# Side-chain swaps in a minibinder against a polyketide cyclase family protein

The target was an Actinomycetota protein of the polyketide cyclase / dehydrase and lipid transport family, or possibly one domain of it.

Target sequence: MRLVLRTEVDIAAPPEDVWQHLIDLRAYRAWNPFITEAAGNVAVGERLTIRVQAGDRASTLRPTVTVADPGRVFEWIGQIGIPGLFSGRHRFELAPNGTGCRLVHSETFHGLLVRPLRRSLETATRAGFEAMNDALAHRVLVQRAA

Starting binder sequence: QDDDDGNMFFTLDMFVLALKLLREDYRDGKISPEEYEKEYQEFAKALYEFMKENGNFDPDLFEELLQ

Structure prediction before any mutation:
């Protein structure tokens, strides 16, 4: 089973400014309501440690960075359990949009657990993505005004 | 050890959530009895394989998780 979650937000700052906040993993705990803690090196092949809060559930994951293209794409892939059970490719895409930036925040899920978890992914996980998008946009604007 | 234990418990929590939602979908008429049985059997097989792979298969826990 395969499922794609895709969210978007327009941010009033250029992609390179947004990028600096996306890769500053240690700062996530200060602003990110969805990924409440993050650590590791942002480079292809590196394993991150992230803590994800979706609804009342919190989990610590160790995904592998698959793309780290400055100002453009930050992506990782993680899985749990055994192969084929549940995996996700989590992706942030930045593109210029006038004097600002369009963020596309998405994840492609695969595995046996996707079908039964579909409702939770479409509600709690999607809400987490949207909360992170809004918090990132706010964080970037506050930093620019200072 | 601690990292493996944390991953095992998170994975088991995901199985529990998935089974709960599967049963709710069946109770609510969102899937047929045939679809439910097929997904349940696939779920049970995957849970068994996961518990066996992690070296501490507990038949009582397995049965409890599938209730």
């Amino acid at each position: 089973m395969r499922l794609v979650l895709r969210t978007e937000v327009d941010i009033a700052a250029p992609p390179e400014d947004v990028w600096q906040h996306l890769i500053d993993l240690r700062a996530y705990r200060a602003w990110n309501p969805f990924i409440t803690e993050a650590a590791g090196n942002v480079a292809v092949g590196e394993r991150l440690t992230i803590r994800v809060q979706a609804g009342d559930r919190a989990s610590t994951l160790r995904p592998t960075v698959t793309v780290a293209d400055p100002g453009r794409v930050f992506e990782w892939i993680g899985q749990i359990g055994i192969p084929g059970l549940f995996s996700g490719r989590h992706r942030f895409e930045l593109a210029p949009n006038g004097t600002g930036c369009r963020l596309v925040h998405s994840e492609t899920f695969h595995g046996l657990l996707v079908r039964p978890l579909r409702r939770s992914l479409e509600t709690a996980t999607r809400a987490g993505f949207e909360a992170m998008n809004d918090a990132l946009a706010h964080r970037v604007l506050v930093q620019r005004a200072a | 050890q601690d990292d493996d234990d944390g991953n095992m418990f998170f994975t088991l929590d995901m199985f529990v959530l998935a089974l709960k939602l599967l049963r709710e979908d069946y109770r609510d008429g969102k899937i047929s009895p045939e679809e439910y049985e097929k997904e349940y059997q696939e779920f049970a097989k995957a849970l068994y394989e996961f518990m066996k792979e992690n070296g501490n298969f507990d038949p009582d826990l397995f049965e409890e998780l599938l209730q």

Every structure and binding outcome here was computed, and none was measured.

## 1. Ala46Val

Ala46, in the binder's second helix, lightly brushed the target's Ile82, Leu85 and Leu112. The binder carrying Ala46Val was predicted to fall far short of the starting design. It could not be placed reliably on the target. Valine suits hydrophobic neighbors, but its branched side chain probably needed more room than this spot offered. The starting sequence remained the working design.

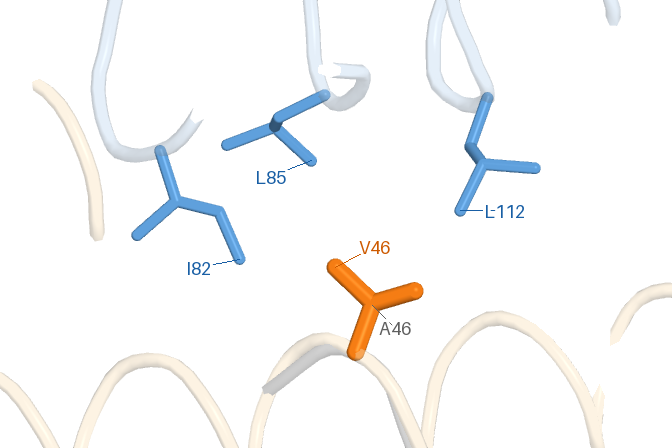
Ala46Val beside target Ile82, Leu85 and Leu112, with the old side chain in gray, the new one in orange and target residues in blue. Throughout, dashed lines are the polar contacts of just the one model drawn; the text counts only contacts that most of the models share.

## 2. Asp25Gly

Asp25, in the binder's first helix, formed salt bridges with the target's Arg115 and Arg119. Compared with the working design, Asp25Gly produced far looser predicted binding, and no dependable bound structure emerged. Glycine removed the carboxylate that paired with those arginines, the likeliest cause, and may also have softened the helix. Asp25 stayed.

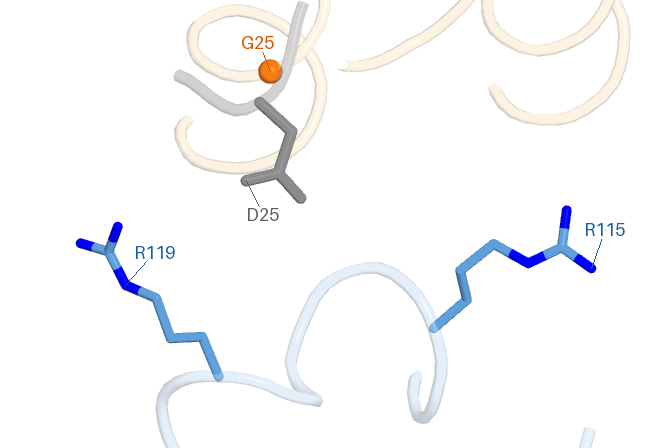
Asp25Gly with target Arg115 and Arg119.

## 3. Glu39Asp

Glu39, in the binder's second helix, lay against the target's Arg115 and made a salt bridge to it. The Glu39Asp variant lost predicted affinity and was set aside. Its position on the target was uncertain. Aspartate keeps the charge but is one methylene shorter, which suggested that reach mattered here as well as charge.

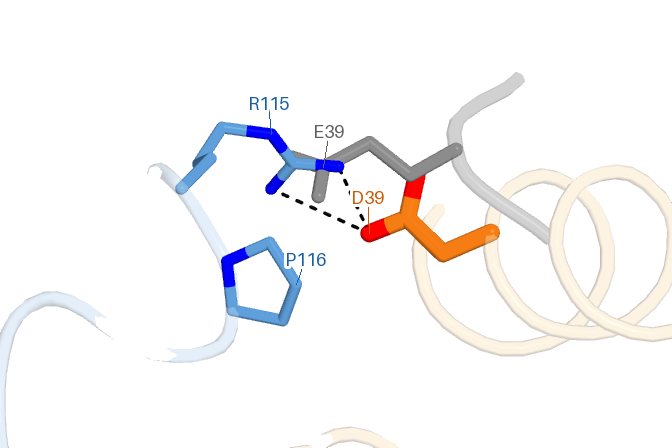
Glu39Asp with target Arg115 and Pro116.

## 4. Asp25Arg

This swap reversed the charge of binder Asp25, the partner of target Arg115 and Arg119. Its predicted effect was to reduce binding sharply, leaving no trustworthy model of the complex. An arginine would be expected to repel the target's arginines, but glycine had also fared badly, so the simplest reading was that the position needed its negative charge. The swap was dropped.

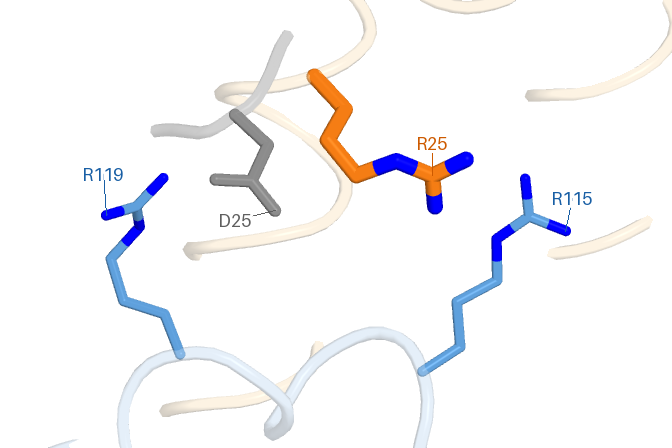
Asp25Arg with target Arg115 and Arg119.

## 5. Leu21Gly

Leu21, in the binder's first helix, rested on the target's Pro116 and Leu117. Leu21Gly improved predicted binding, and the variant became the working design.

Gly21 only grazed Pro116, but contacts shifted further along the helix. Binder Asn7 gained hydrogen bonds to target Ser59 and the backbone of Thr60. Binder Thr11 moved onto target Ile80, giving up its packing and backbone hydrogen bond with Gly81, while binder Leu17 left target Arg57. Glycine usually costs a helix some stability, yet removing the bulky leucine may have let this one settle more favorably against the target.

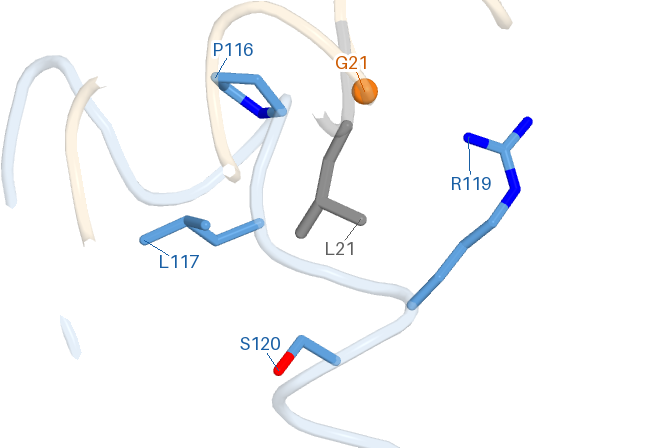
Leu21Gly with target Pro116, Leu117, Arg119 and Ser120.

## 6. Glu53Arg

Glu53, in the binder's second helix, made only glancing contact with the target's Ile82. Glu53Arg yielded a binder predicted to grip about as firmly as the working design. The arginine skimmed target Ile82 and Pro83. With no charged partner among those contacts, the sign of the charge apparently mattered little. The swap was not kept.

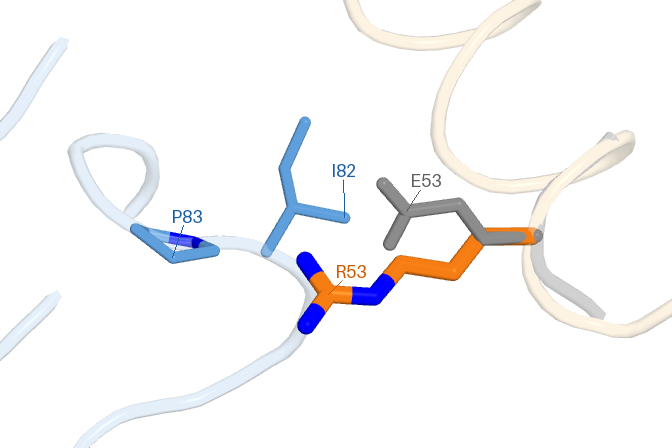
Glu53Arg with target Ile82 and Pro83.

## 7. Ala46Phe

Binder Ala46, at the edge of contact with target Ile82, Leu85 and Leu112, was exchanged for an aromatic residue. The binder carrying Ala46Phe greatly underperformed the working design in the prediction, and its bound arrangement was unresolved. As with valine, crowding was the probable cause: a light contact need not mean there is a cavity to fill. Alanine was retained.

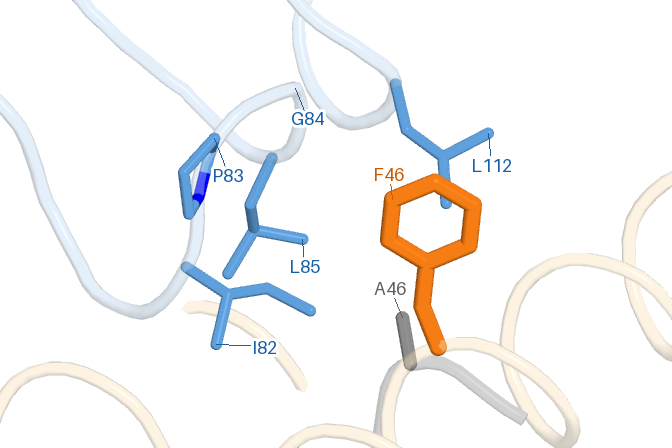
Ala46Phe with target Ile82, Pro83, Gly84, Leu85 and Leu112.

## 8. Asp2Pro + Gln67Asn

Both swaps lay in the binder's terminal loops. Asp2 had a salt bridge to the target's Arg62, whereas Gln67 had no lasting contact. Together they produced predicted binding about equivalent to that of the working design. Neither new residue engaged the target consistently. The lost salt bridge seemed to be worth little, as is common for one made by a mobile tail. Neither swap was carried forward.

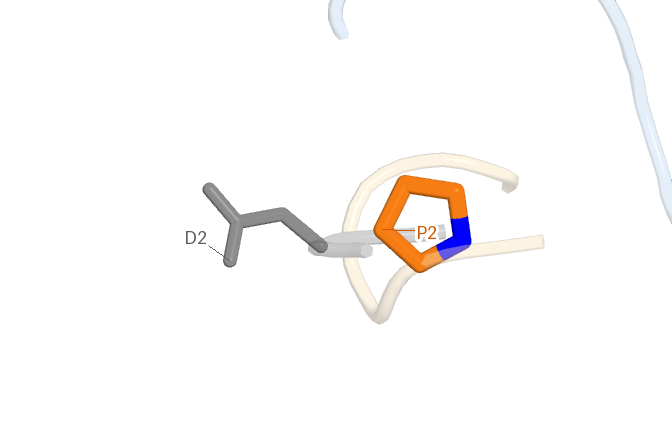
Asp2Pro, with the old binder laid onto the new pose and no target residue close enough to draw.

## 9. Asn7Leu + Ala18Tyr

In the binder's first helix, Asn7 hydrogen-bonded to target Ser59 and the Thr60 backbone, and Ala18 nestled against target Leu113, Pro116 and Leu117. The double variant lost a great deal of predicted affinity and was discarded. No credible complex was obtained. A leucine side chain cannot make asparagine's hydrogen bonds, and tyrosine may have been too large for alanine's niche, so either swap or both could have been responsible.

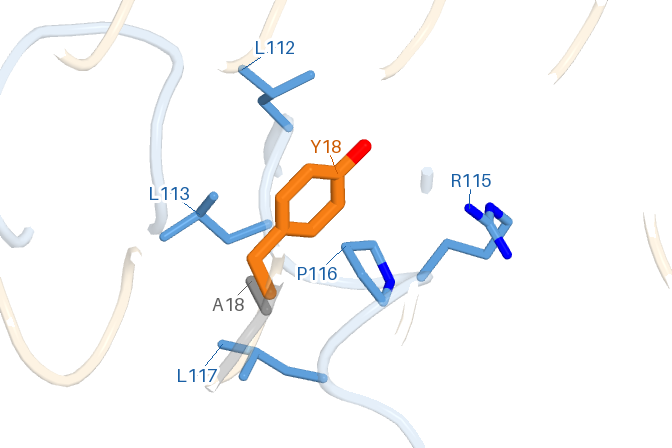
Ala18Tyr, with the variant laid onto the earlier design's pose, beside target Leu112, Leu113, Arg115, Pro116 and Leu117.

## 10. Thr11Gln

Thr11, in the binder's first helix, sat against Ile80 in a target loop. What Thr11Gln did to predicted binding was to cut it severely, with no well-defined placement on the target. Threonine offers a compact, partly nonpolar surface, and the longer, polar-tipped glutamine probably fitted poorly against the isoleucine. Thr11 stayed.

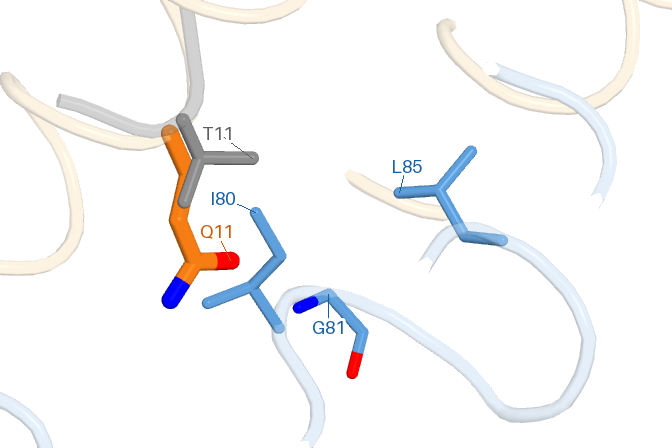
Thr11Gln with target Ile80, Gly81 and Leu85.

## 11. Ile31Lys

Ile31, in the loop between the binder's first two helices, had only marginal contact with the target's Arg115. Ile31Lys greatly weakened predicted binding and was rejected. The docking was uncertain, and so slight an original contact did not explain the drop. Lysine may have been repelled by Arg115, or the isoleucine may have supported the binder's own fold.

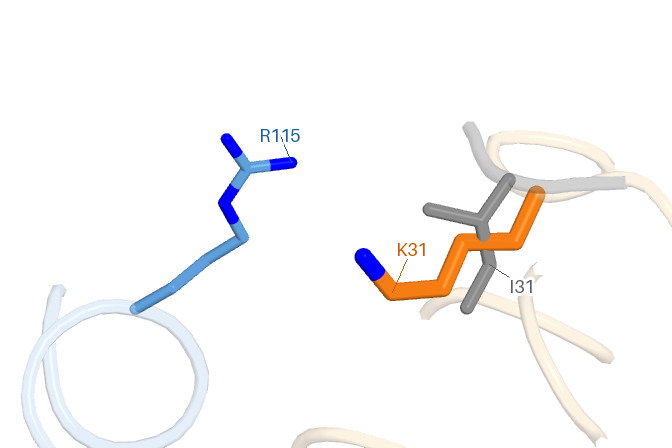
Ile31Lys with target Arg115.

## 12. Lys30Glu + Glu53Lys

Binder Lys30, in that same loop, held a positive charge near the target's Arg118, while binder Glu53 just reached target Ile82. Reversing both charges yielded a binder predicted to grip more firmly, and both swaps entered the working design.

Glu30 formed salt bridges with target Arg118 and Arg119, whereas Lys53 still only brushed Ile82. Turning repulsion into attraction at position 30 was a plausible explanation, especially as arginine at 53 had changed little. Neither swap was tested alone, however, so the gain belonged to the pair.

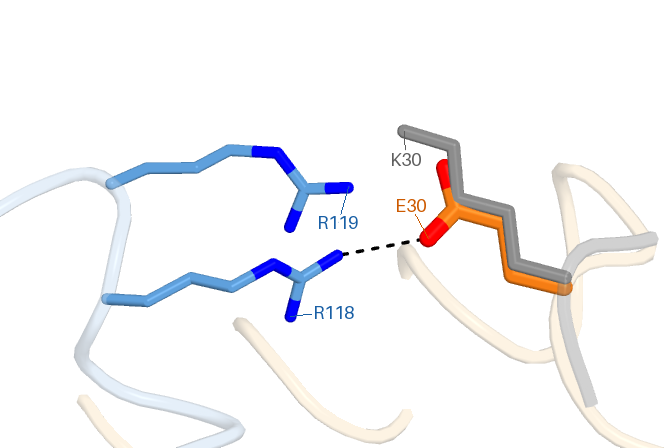
Lys30Glu with target Arg118 and Arg119.

## 13. Ala18Leu + Glu42Asp

Binder Ala18 was tucked against target Leu113, Pro116 and Leu117, and Glu42, in the binder's second helix, leaned on target Leu112. The binder carrying both swaps was predicted to perform far below the working design and was dropped. It had no convincing bound structure. Enlarging Ala18 had again accompanied a steep loss, consistent with a tight space, but shortening Glu42 could also have cost packing.

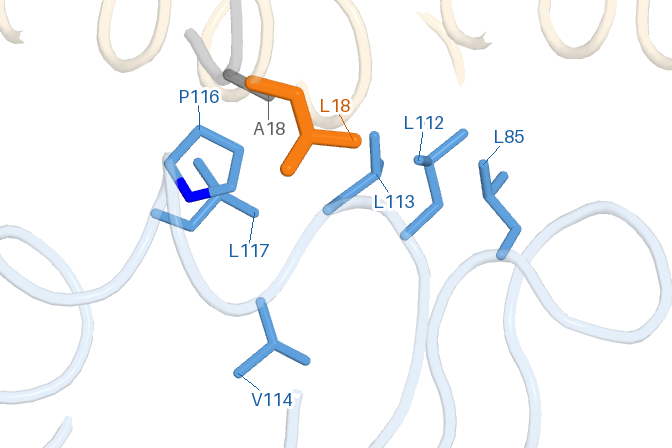
Ala18Leu, with the variant laid onto the earlier design's pose, beside target Leu85, Leu112, Leu113, Val114, Pro116 and Leu117.

## 14. Phe10Tyr + Glu24Ile

In the binder's first helix, Phe10 lay across target Arg57, Ala58, Ser59 and Ile80, and Glu24 made a salt bridge with target Arg119. Compared with the working design, the pair produced roughly equivalent modelled binding. Tyr10 kept the contacts with Ser59 and Ile80, while Ile24 hardly reached Arg119. The retained ring may have been enough at position 10, and binder Asp25 and Glu30 probably still satisfied the arginine. The working design was unchanged.

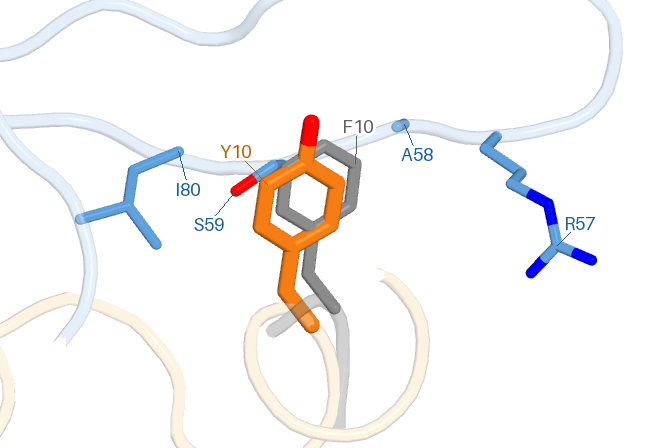
Phe10Tyr with target Arg57, Ala58, Ser59 and Ile80.

## 15. Phe15Trp + Glu24Asp

Phe15, in the binder's first helix, pressed against target Leu85 and Leu113, and binder Glu24 paired with target Arg119. The double variant lost much of its predicted affinity and was not kept.

Trp15 touched the same leucines, but Asp24 made only faint contact with Arg119. Binder Asn7 lost its hydrogen bonds to target Ser59 and Thr60, and binder Met14 came away from target Leu113. Binder Asp28 gained a salt bridge to Arg119, although binder Arg27 also drew near that like charge, and binder Lys53 settled on target Ile82. Such scattered changes suggested that the binder had shifted as a whole.

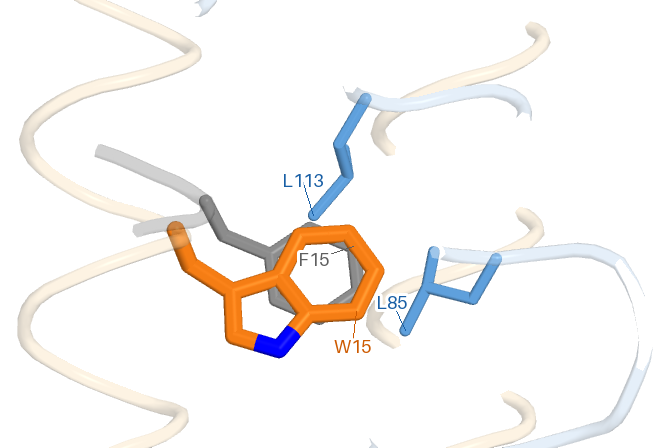
Phe15Trp with target Leu85 and Leu113.

## 16. Glu24Asp

Here binder Glu24, the salt-bridge partner of target Arg119, was shortened on its own. What this did to predicted binding was essentially nothing, and the swap was not adopted. Asp24 again fell short of a salt bridge, so that link appeared dispensable. This pointed to Phe15Trp as the main cause of the previous variant's loss, perhaps because the larger ring levered the helix out of position.

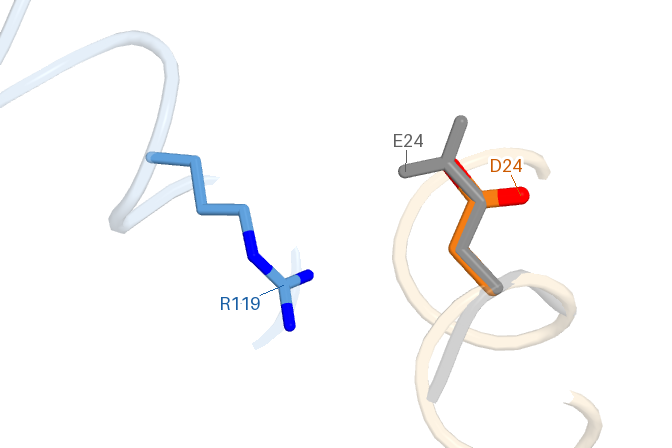
Glu24Asp with target Arg119.

## 17. Phe43Ile

Phe43, in the binder's second helix, contacted target Leu112, Leu113 and Pro116. Phe43Ile improved predicted binding and joined the working design. Ile43 kept both leucine contacts and let go of Pro116. Meanwhile, binder Asp28 gained a salt bridge to target Arg119, and binder Glu39 came to lie against target Arg115. The smaller hydrophobic side chain may have allowed the acidic residues to approach the arginines more closely.

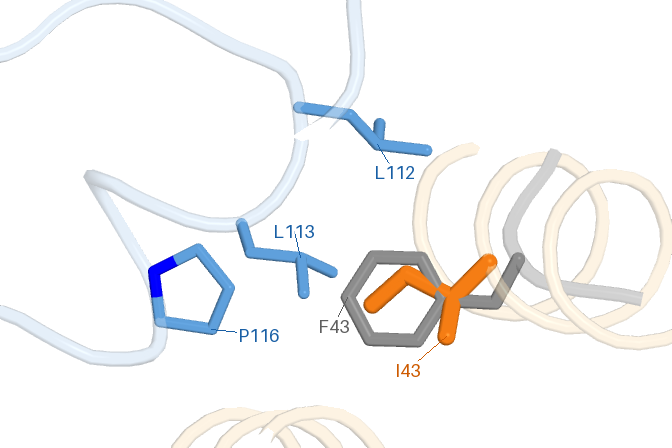
Phe43Ile with target Leu112, Leu113 and Pro116.

## 18. Pro59Gln

Pro59, in the binder's third helix, had no persistent contact with the target. Pro59Gln yielded a binder predicted to hold on about as firmly as the working design. Glutamine made no stable contact either, as expected for a position away from the interface. Proline was retained.

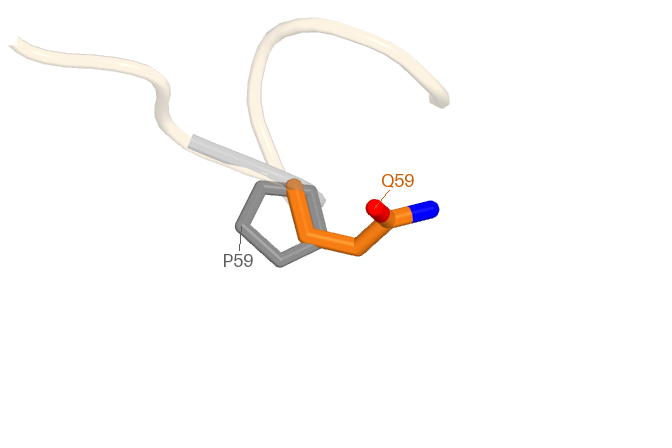
Pro59Gln, with no target residue close enough to draw.

## The final design and what the predictions favored

The best design carried Leu21Gly, Lys30Glu, Phe43Ile and Glu53Lys. It was predicted to bind far better than the starting binder, with a confidently modelled interface.

Final binder sequence: QDDDDGNMFFTLDMFVLALKGLREDYRDGEISPEEYEKEYQEIAKALYEFMKKNGNFDPDLFEELLQ

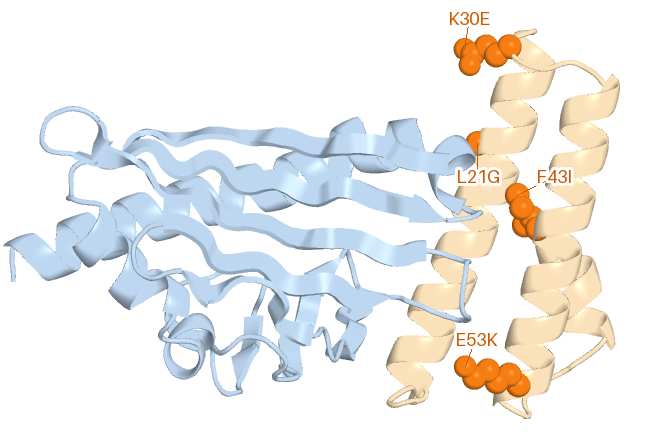
The whole final complex, with the target in pale blue, the binder in pale orange and the side chains that differ from the start as orange spheres.

The predictions favored a hydrophobic center of carefully limited size. Binder Met14, Phe15, Ala18, Ile43 and Phe50 covered a target surface formed by Ile80, Gly81, Ile82, Leu85, Phe86, Leu113, Pro116 and Leu117, with binder Thr11 on Ile80 and Glu42 and Ile43 on Leu112. Less bulk was preferred at binder positions 21 and 43. Larger residues at 11 and 46 were strongly disfavored, as tryptophan at 15 appeared to be. Enlarging Ala18 also looked risky, though it was only tried alongside other swaps.

Facing the target's Arg115, Arg118 and Arg119, the predictions favored acidic side chains. Binder Asp25 and the full reach of Glu39 had the clearest support, with Asp28 and Glu30 adding salt bridges and Glu24 proving replaceable. Arginine at 25 and lysine at 31 were substitutions to avoid.

At the other end of the interface, binder Asn7 hydrogen-bonded to target Ser59 and Thr60, Phe10 lay on Ala54 and Ser59, and Phe9 and Asp13 met Arg57, though none of these was tested alone. The binder's termini and positions 53 and 59 seemed tolerant. Overall, the predictions favored a binder that kept these polar contacts, met the arginines with carboxylates and covered the hydrophobic patch without crowding it.